Design review: a minibinder against a bacterial DUF86 domain-containing protein

Target sequence: MPIDREVLVRKSSLIAEDLVRLRPLAELPADDYLSRVDAQLATERLLERMIGRMLDVNYHVAVELGGTAPRDFFESFLRMVELKALPPDFARQIAHAAGLRNRLAHEYNDIDPRLVHAAARRALVDIPAYLDHLHQFLETV

Starting binder sequence: MKKTFAQKKRELGQRLQKDLDQAEEEGAGLSIKAYDEAVDKALAKMKKEIAILLAERKIEKALQ

Backbone model:
Amino acid sequence: MPIDREVLVRKSSLIAEDLVRLRPLAELPADDYLSRVDAQLATERLLERMIGRMLDVNYHVAVELGGTAPRDFFESFLRMVELKALPPDFARQIAHAAGLRNRLAHEYNDIDPRLVHAAARRALVDIPAYLDHLHQFLETV
Amino acid sequence: MKKTFAQKKRELGQRLQKDLDQAEEEGAGLSIKAYDEAVDKALAKMKKEIAILLAERKIEKALQ
């Protein structure tokens, strides 16, 4: 069954657009970020959306090529490894984003803004790498 | 019953999330630029709401 490349390309483009917005927030000096509630809220929502969209991509790929949906976000990255869409070490590295997304989505009181800011800086490296792996994988299927 | 600053901040975050979800729905099947404009509008709205919230907090603290 052929994978729907147009859906995945659109999801990737939306992630890339949110990454453009995330970059100036992630690059703020820590003191500026911690003093600006608007920057904190924007960063939290952008990260939640971007990670959620990566999980949507993982689920789409897993169902279309593997026939079953992953049981949770962490498993979704392992399924990408099984399908050879992501290298094992990278998948393990980026899978920690699923835990962050769960906390952001639940809006539990007082997520440490320093932790969110650091995650945003990591996302500037990890999310482009994810998209590169995905796009290379899509050329093989 | 008076909402705390933390409760008002959480509600702002929820409104931003809802506005971003709406931006995605309105951009579905449309250009990426339409999505970009809707997201920018949602973020600008949130920035204005935060400024109001912070101004209210300063007044509240001054009265304590």
């Amino acid at each position: 069954m052929p994978i729907d490349r147009e859906v995945l390309v659109r999801k990737s483009s939306l992630i890339a657009e949110d990454l453009v917005r995330l970059r100036p927030l992630a690059e703020l000096p820590a003191d500026d970020y911690l003093s600006r509630v608007d920057a904190q809220l924007a960063t939290e929502r952008l990260l939640e959306r971007m990670i959620g969209r990566m999980l949507d991509v993982n689920y789409h790929v897993a169902v279309e090529l593997g026939g079953t949906a992953p049981r949770d976000f962490f498993e979704s990255f392992l399924r990408m490894v099984e399908l050879k869409a992501l290298p094992p070490d990278f998948a393990r590295q980026i899978a920690h984003a699923a835990g962050l997304r769960n906390r952001l989505a639940h809006e539990y009181n007082d997520i440490d803004p320093r932790l969110v800011h650091a995650a945003a800086r990591r996302a500037l490296v990890d999310i482009p790498a994810y998209l590169d792996h995905l796009h290379q994988f899509l050329e093989t299927v | 019953m008076k909402k705390t600053f933390a409760q008002k901040k959480r509600e702002l975050g929820q409104r931003l999330q809802k506005d971003l979800d709406q931006a995605e729905e309105e951009g579905a099947g449309l250009s990426i630029k339409a999505y970009d404009e809707a997201v920018d509008k949602a973020l600008a709205k949130m920035k204005k709401e935060i400024a109001i919230l912070l101004a209210e907090r300063k007044i509240e603290k001054a009265l304590q």

All structures and effects described here were computed, and none was confirmed by experiment.

Step 1. Once M46->I was introduced, the binder was predicted to bind the target more loosely. M46, on the binder's second helix, had rested against target D38, L41 and A42, whereas the variant could not be placed reliably. A shorter, branched side chain probably could not follow that surface as flexible methionine did. The starting sequence remained the working design.

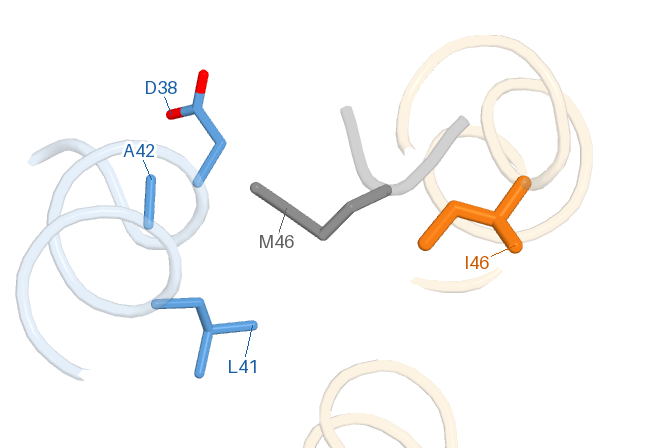
M46->I overlaid on the earlier pose beside target D38, L41 and A42, with the old side chain gray, the new one orange and target residues blue. These views use one predicted model apiece and draw its polar contacts as dashes; only those that persist from model to model count as bonds in the text.

Step 2. The binder was modified through L20->D + L43->E, and its predicted affinity fell. L20, on the first helix, had lain against target R49 and formed a backbone hydrogen bond to it, while L43, on the second, had covered target A42. No dependable arrangement emerged for the variant. Charges may have been costly where leucines had provided packing, though neither change could be blamed individually. Both were dropped.

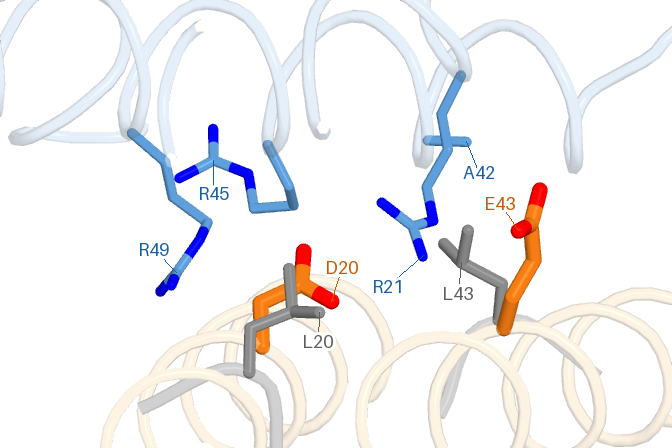
L20->D + L43->E superimposed on the earlier pose, with target R21, A42, R45 and R49.

Step 3. The D40->W change compromised predicted affinity for the target. D40, on the second helix, had formed a salt bridge with target R21, which tryptophan cannot do. The variant's position was uncertain, so lost charge pairing and added bulk were both possible causes. D40 stayed.

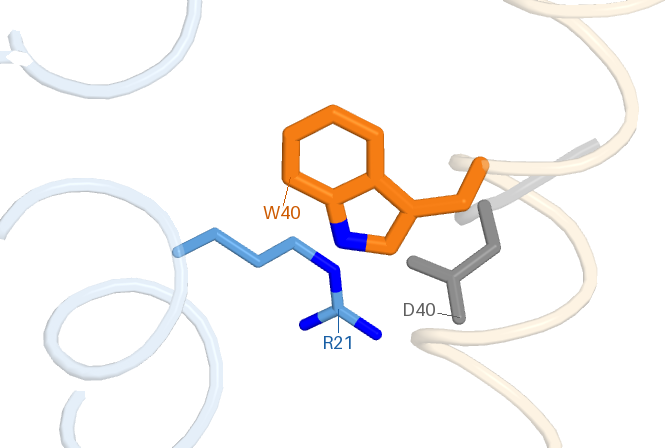
D40->W laid over the earlier pose next to target R21.

Step 4. Following V39->Y + M46->K, the modelled complex was far less stable. On the second helix, V39 had touched target R21, and M46 had met target D38, L41 and A42. The variant had no trustworthy placement. Either a large ring at 39 or a charge against a partly nonpolar patch could have been responsible, and neither was kept.

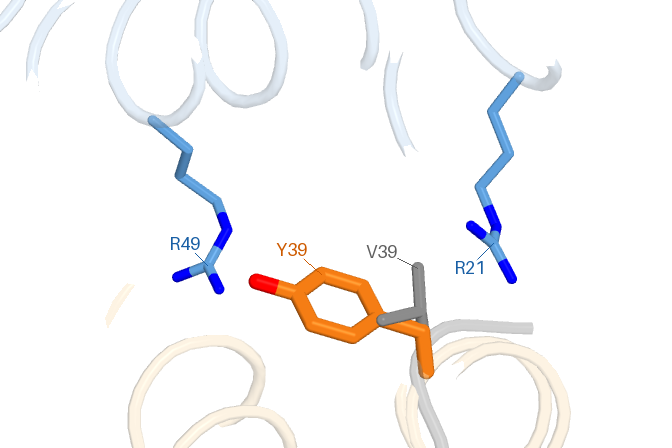
V39->Y on the earlier pose, with target R21 and R49.

Step 5. The prediction for R10->E amounted to a neutral change. The binder's R10, on the first helix, had only grazed target E107, and the glutamate similarly brushed target N109. Binder G13 gained a backbone hydrogen bond to target R45 without evident benefit. Position 10 seemed too peripheral for its charge to matter, and the working design kept arginine.

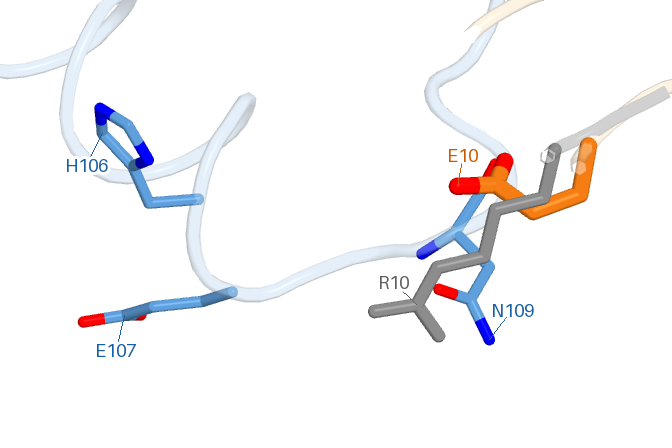
The binder's R10->E near target H106, E107 and N109.

Step 6. With L16->I + D40->I swapped in, the design ended up a far weaker predicted binder. L16, on the first helix, had leaned on target R45, and D40 had paired with target R21. The variant's contacts could not be established. The salt bridge was necessarily gone, and isoleucine suits helices less well than leucine, but the share of each change was unknown. Both were discarded.

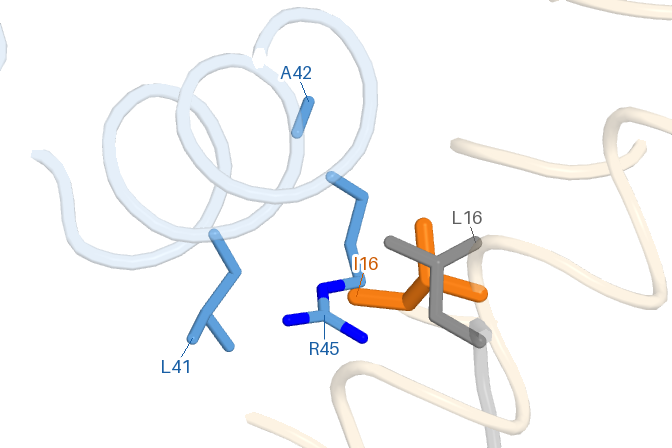
L16->I with target L41, A42 and R45.

Step 7. Once L16->D was in place, the binder was expected to hold the target far more loosely. Leucine had packed against target R45, and the aspartate variant found no convincing fit despite the opposite charge nearby. This suggested that the site needed nonpolar bulk, although aspartate's poor helix propensity may also have contributed. L16 was retained.

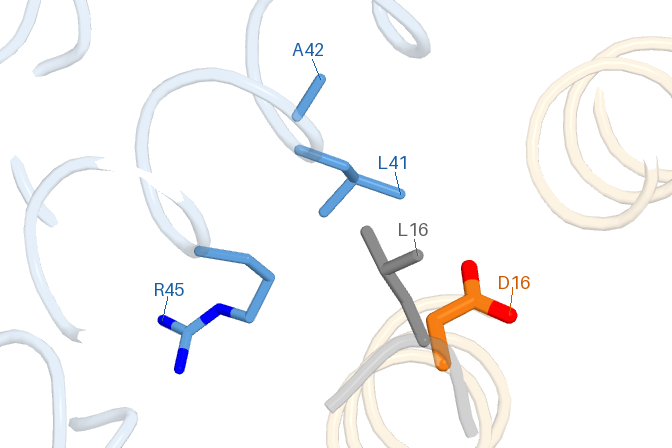
L16->D overlaid on the earlier pose, with target L41, A42 and R45.

Step 8. The binder was altered by M46->Y, and its computed affinity fell sharply. Methionine had fitted against target D38, L41 and A42, while the tyrosine variant's binding geometry was unresolved. Taken with the isoleucine result, this pointed to a preference for a slender, flexible side chain over a branched or aromatic one. M46 stayed.

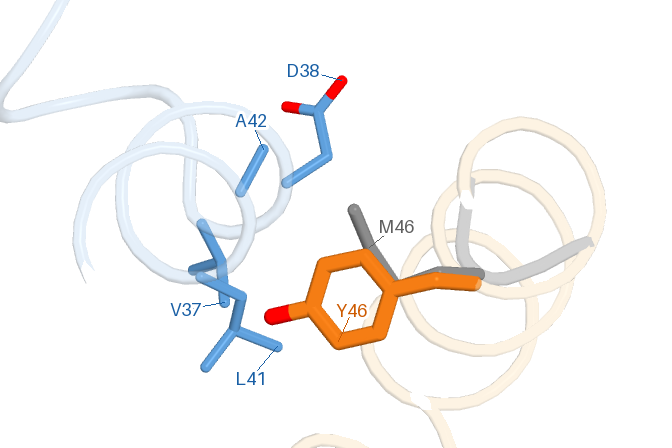
M46->Y placed on the earlier pose among target V37, D38, L41 and A42.

Step 9. The V39->Y change, this time alone, severely compromised predicted affinity. Valine had sat against target R21, and the variant again could not be positioned with confidence. Tyrosine was thus enough to cause a large loss without the lysine of step 4, plausibly by crowding the interface. It was rejected.

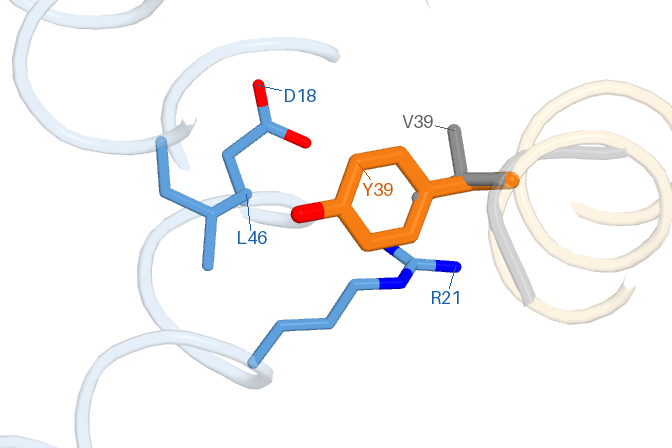
V39->Y superimposed on the earlier pose, with target D18, R21 and L46.

Step 10. Following I32->E, the complex was predicted to be less stable. I32, early in the second helix, had nestled against target S13 and E17. The variant gave no reliable contacts to inspect, but a carboxylate here would probably have been repelled by target E17 while offering less nonpolar surface. The working design kept I32.

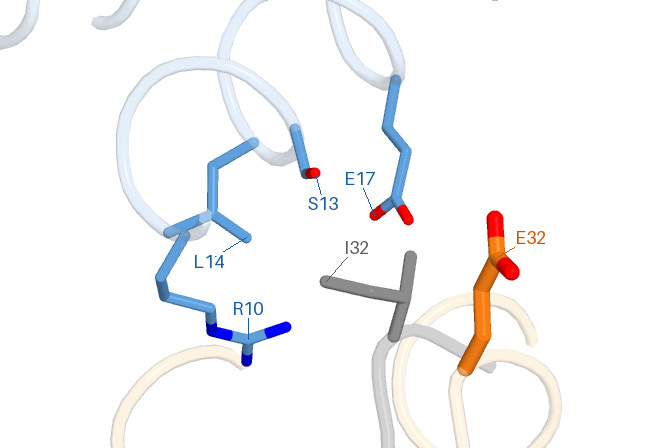
I32->E with target R10, S13, L14 and E17.

Step 11. The computed result for Q17->D + L20->W was a large setback. On the first helix, Q17 had only skimmed target R45, E48 and R49, whereas L20 had both packing and a backbone hydrogen bond with R49. How the variant would sit was unclear. Tryptophan may have been too large, or aspartate may have weakened the helix. Neither was carried forward.

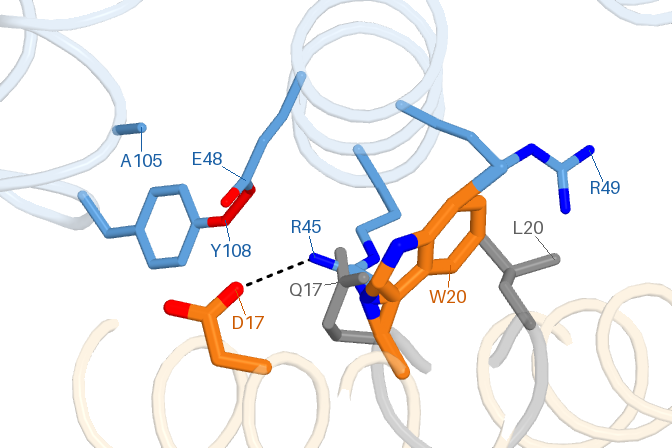
Q17->D + L20->W with target R45, E48, R49, A105 and Y108.

Step 12. With L30->I + I50->V swapped in, the design ended up a far stronger predicted binder. In the binder's loop, L30 had made a backbone hydrogen bond to target R10, which I30 only brushed. On the second helix, V50 kept the contacts of I50 with target V37 and D38 but lost L41. Elsewhere, binder L16 reached target L41, binder Y35 settled against target D18, and binder I32 left target S13. The smaller valine may have let the helices seat better, but neither change was tested alone. Both entered the working design.

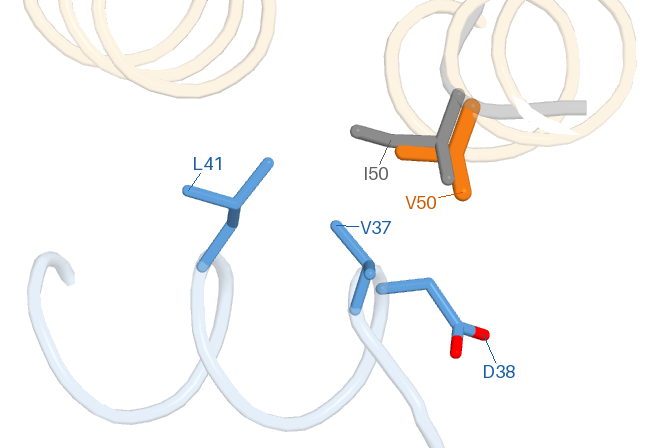
I50->V with target V37, D38 and L41.

Step 13. Once I30->Q + M46->I was applied, the binder was modelled as binding more loosely. Q30 gave up the loop's faint touch on target R10. I46 retained target L41 but lost methionine's reach to D38 and A42, and a new contact between binder L43 and target R21 did not compensate. The reduced coverage at 46 agreed with step 1, although glutamine may have added to the loss. Both were dropped.

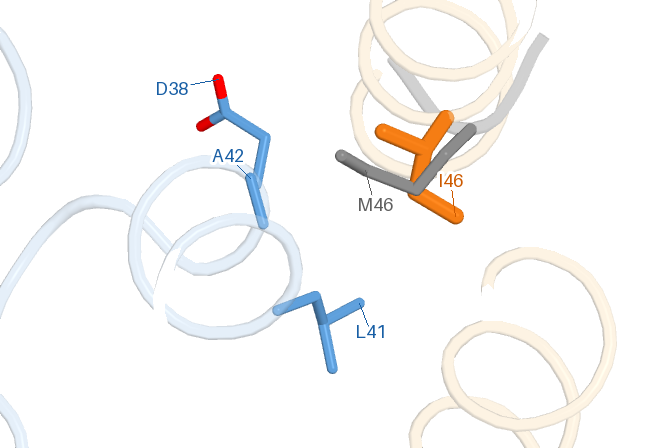
M46->I with target D38, L41 and A42.

Step 14. The binder was modified through L16->E, and its predicted affinity dropped steeply. L16 by now lay against both target L41 and R45, and no credible complex was obtained with glutamate. Since glutamate is comfortable in helices yet fared badly like aspartate, the likeliest shared cause was a charge replacing nonpolar packing. Leucine stayed.

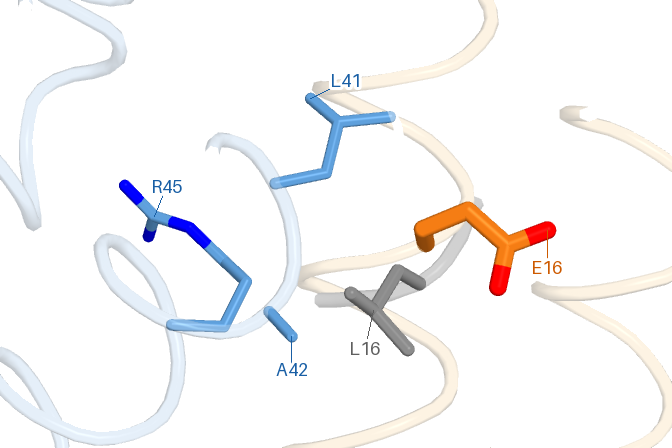
L16->E laid over the earlier pose, with target L41, A42 and R45.

Step 15. The D36->S change boosted predicted affinity. D36, on the second helix, had formed a salt bridge with target R21 but also pressed close to the like charge of target E17. Serine hydrogen-bonded to both and preserved the backbone hydrogen bond to R21. Binder A28 gained a backbone hydrogen bond to target R10, while binder I32 and Y35 met target S13 and E17, respectively. Relief of repulsion apparently outweighed the lost salt bridge, and S36 joined the working design.

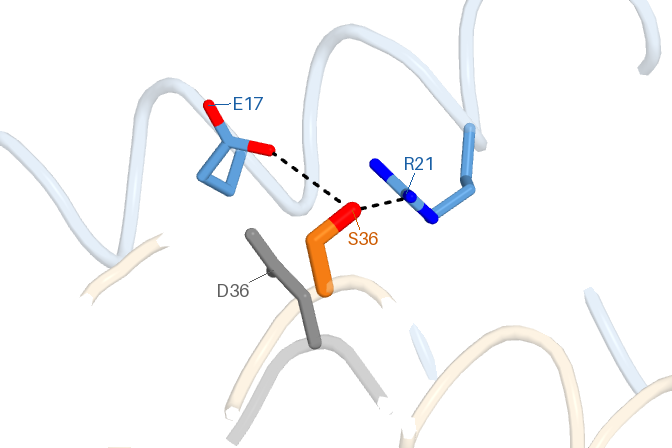
D36->S with target E17 and R21.

Step 16. Following Y35->F, the computed complex was less stable. Y35, on the second helix, had lain across target L14, E17 and D18 and hydrogen-bonded to D18. Phenylalanine kept L14 and E17 and touched target R49, but lost D18 altogether. New contacts from binder Q14 to target Y108 and binder Q17 to target R45 did not make up the difference. The hydroxyl's bond therefore appeared to matter, and tyrosine was retained.

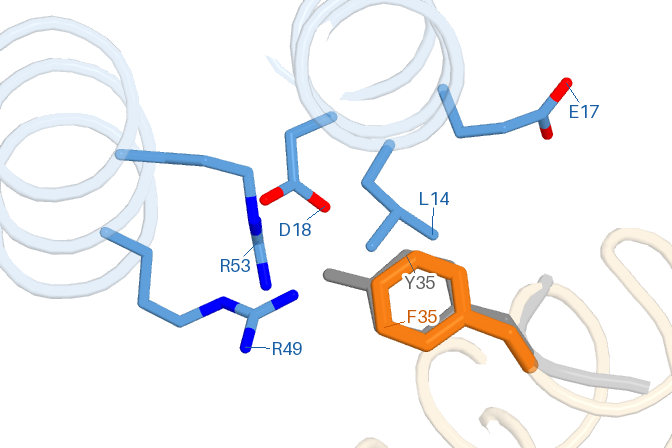
Y35->F with target L14, E17, D18, R49 and R53.

Step 17. For K47->V, the predicted effect was neutral. K47, on the second helix, had rested on target D38 while lying near the like charge of target R36. Valine removed that charge but scarcely reached D38, so the benefit and the cost may have cancelled. The working design kept lysine.

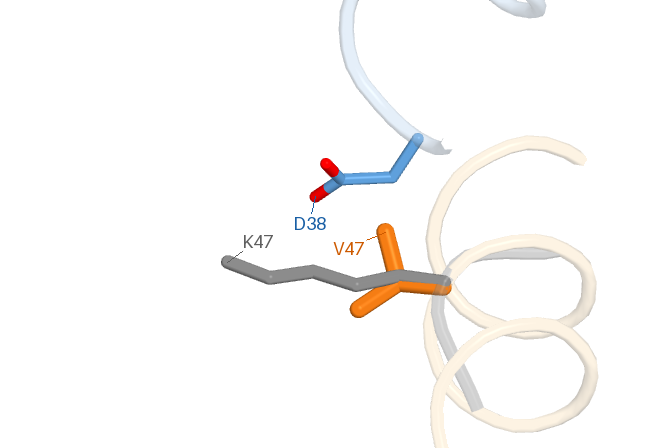
K47->V beside target D38.

Step 18. With G27->T + I30->L swapped in, the design ended up a stronger predicted binder. In the working design, G27 at the end of the first helix had no consistent target contact, and I30 in the loop only grazed target R10. T27 and the restored L30 each made a backbone hydrogen bond to that arginine. Binder A28 and S36 lost their backbone bonds to target R10 and R21, respectively, and binder I32 left target L14. The pair may have shaped the turn to hold target R10 better, though their effects could not be separated. Both were kept.

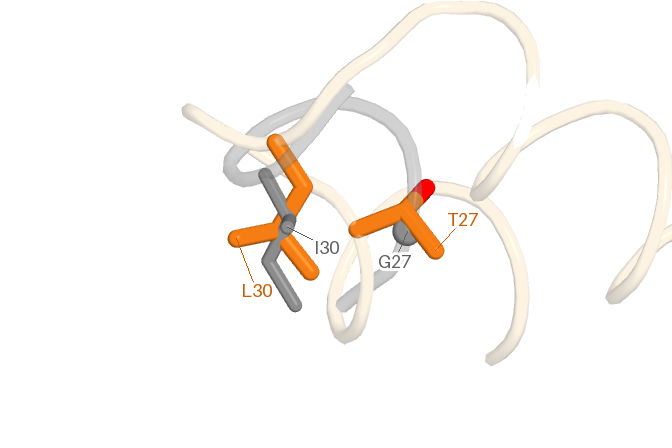
G27->T + I30->L, with no target residue close enough to be drawn.

The best design overall came from step 18. It differed from the start by G27->T + D36->S + I50->V and was predicted to bind far better, with a confidently modelled interface.

Final binder sequence: MKKTFAQKKRELGQRLQKDLDQAEEETAGLSIKAYSEAVDKALAKMKKEVAILLAERKIEKALQ

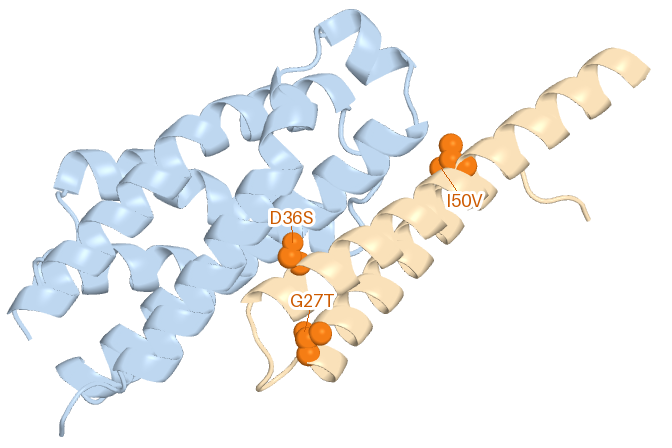
The whole final complex, with the target pale blue, the binder pale orange and the side chains that differ from the start as orange spheres.

The predictions favored nonpolar side chains of closely matched shape against target V37, D38, L41, A42 and R45. Binder L16 and M46 had the clearest support, with K9, L43 and V50 completing that surface. Binder L20 extended the packing to target R49, and binder I32 covered target R10, S13 and E17. V50 was only ever introduced alongside another change, as was T27.

Around this packing, the favored design met the target's arginines with acids and hydrogen bonds. Binder D40 paired with target R21, binder D21 with target R49, and binder E24 with target R49 and R53, although D21 and E24 were never varied. Binder Q17 hydrogen-bonded to target R45, and binder T27 and L30 held target R10 through backbone bonds. Beside the target's acidic E17 and D18, the predictions preferred neutral hydroxyls, namely tyrosine at binder position 35 and serine at 36.

The predictions disfavored acids at binder positions 16, 32 and 36, even with a target arginine nearby. They also went against large aromatic residues at 39, 40 and 46, isoleucine at 46, and removal of the Y35 hydroxyl. Altering the charge at binder position 10 or 47 made little predicted difference.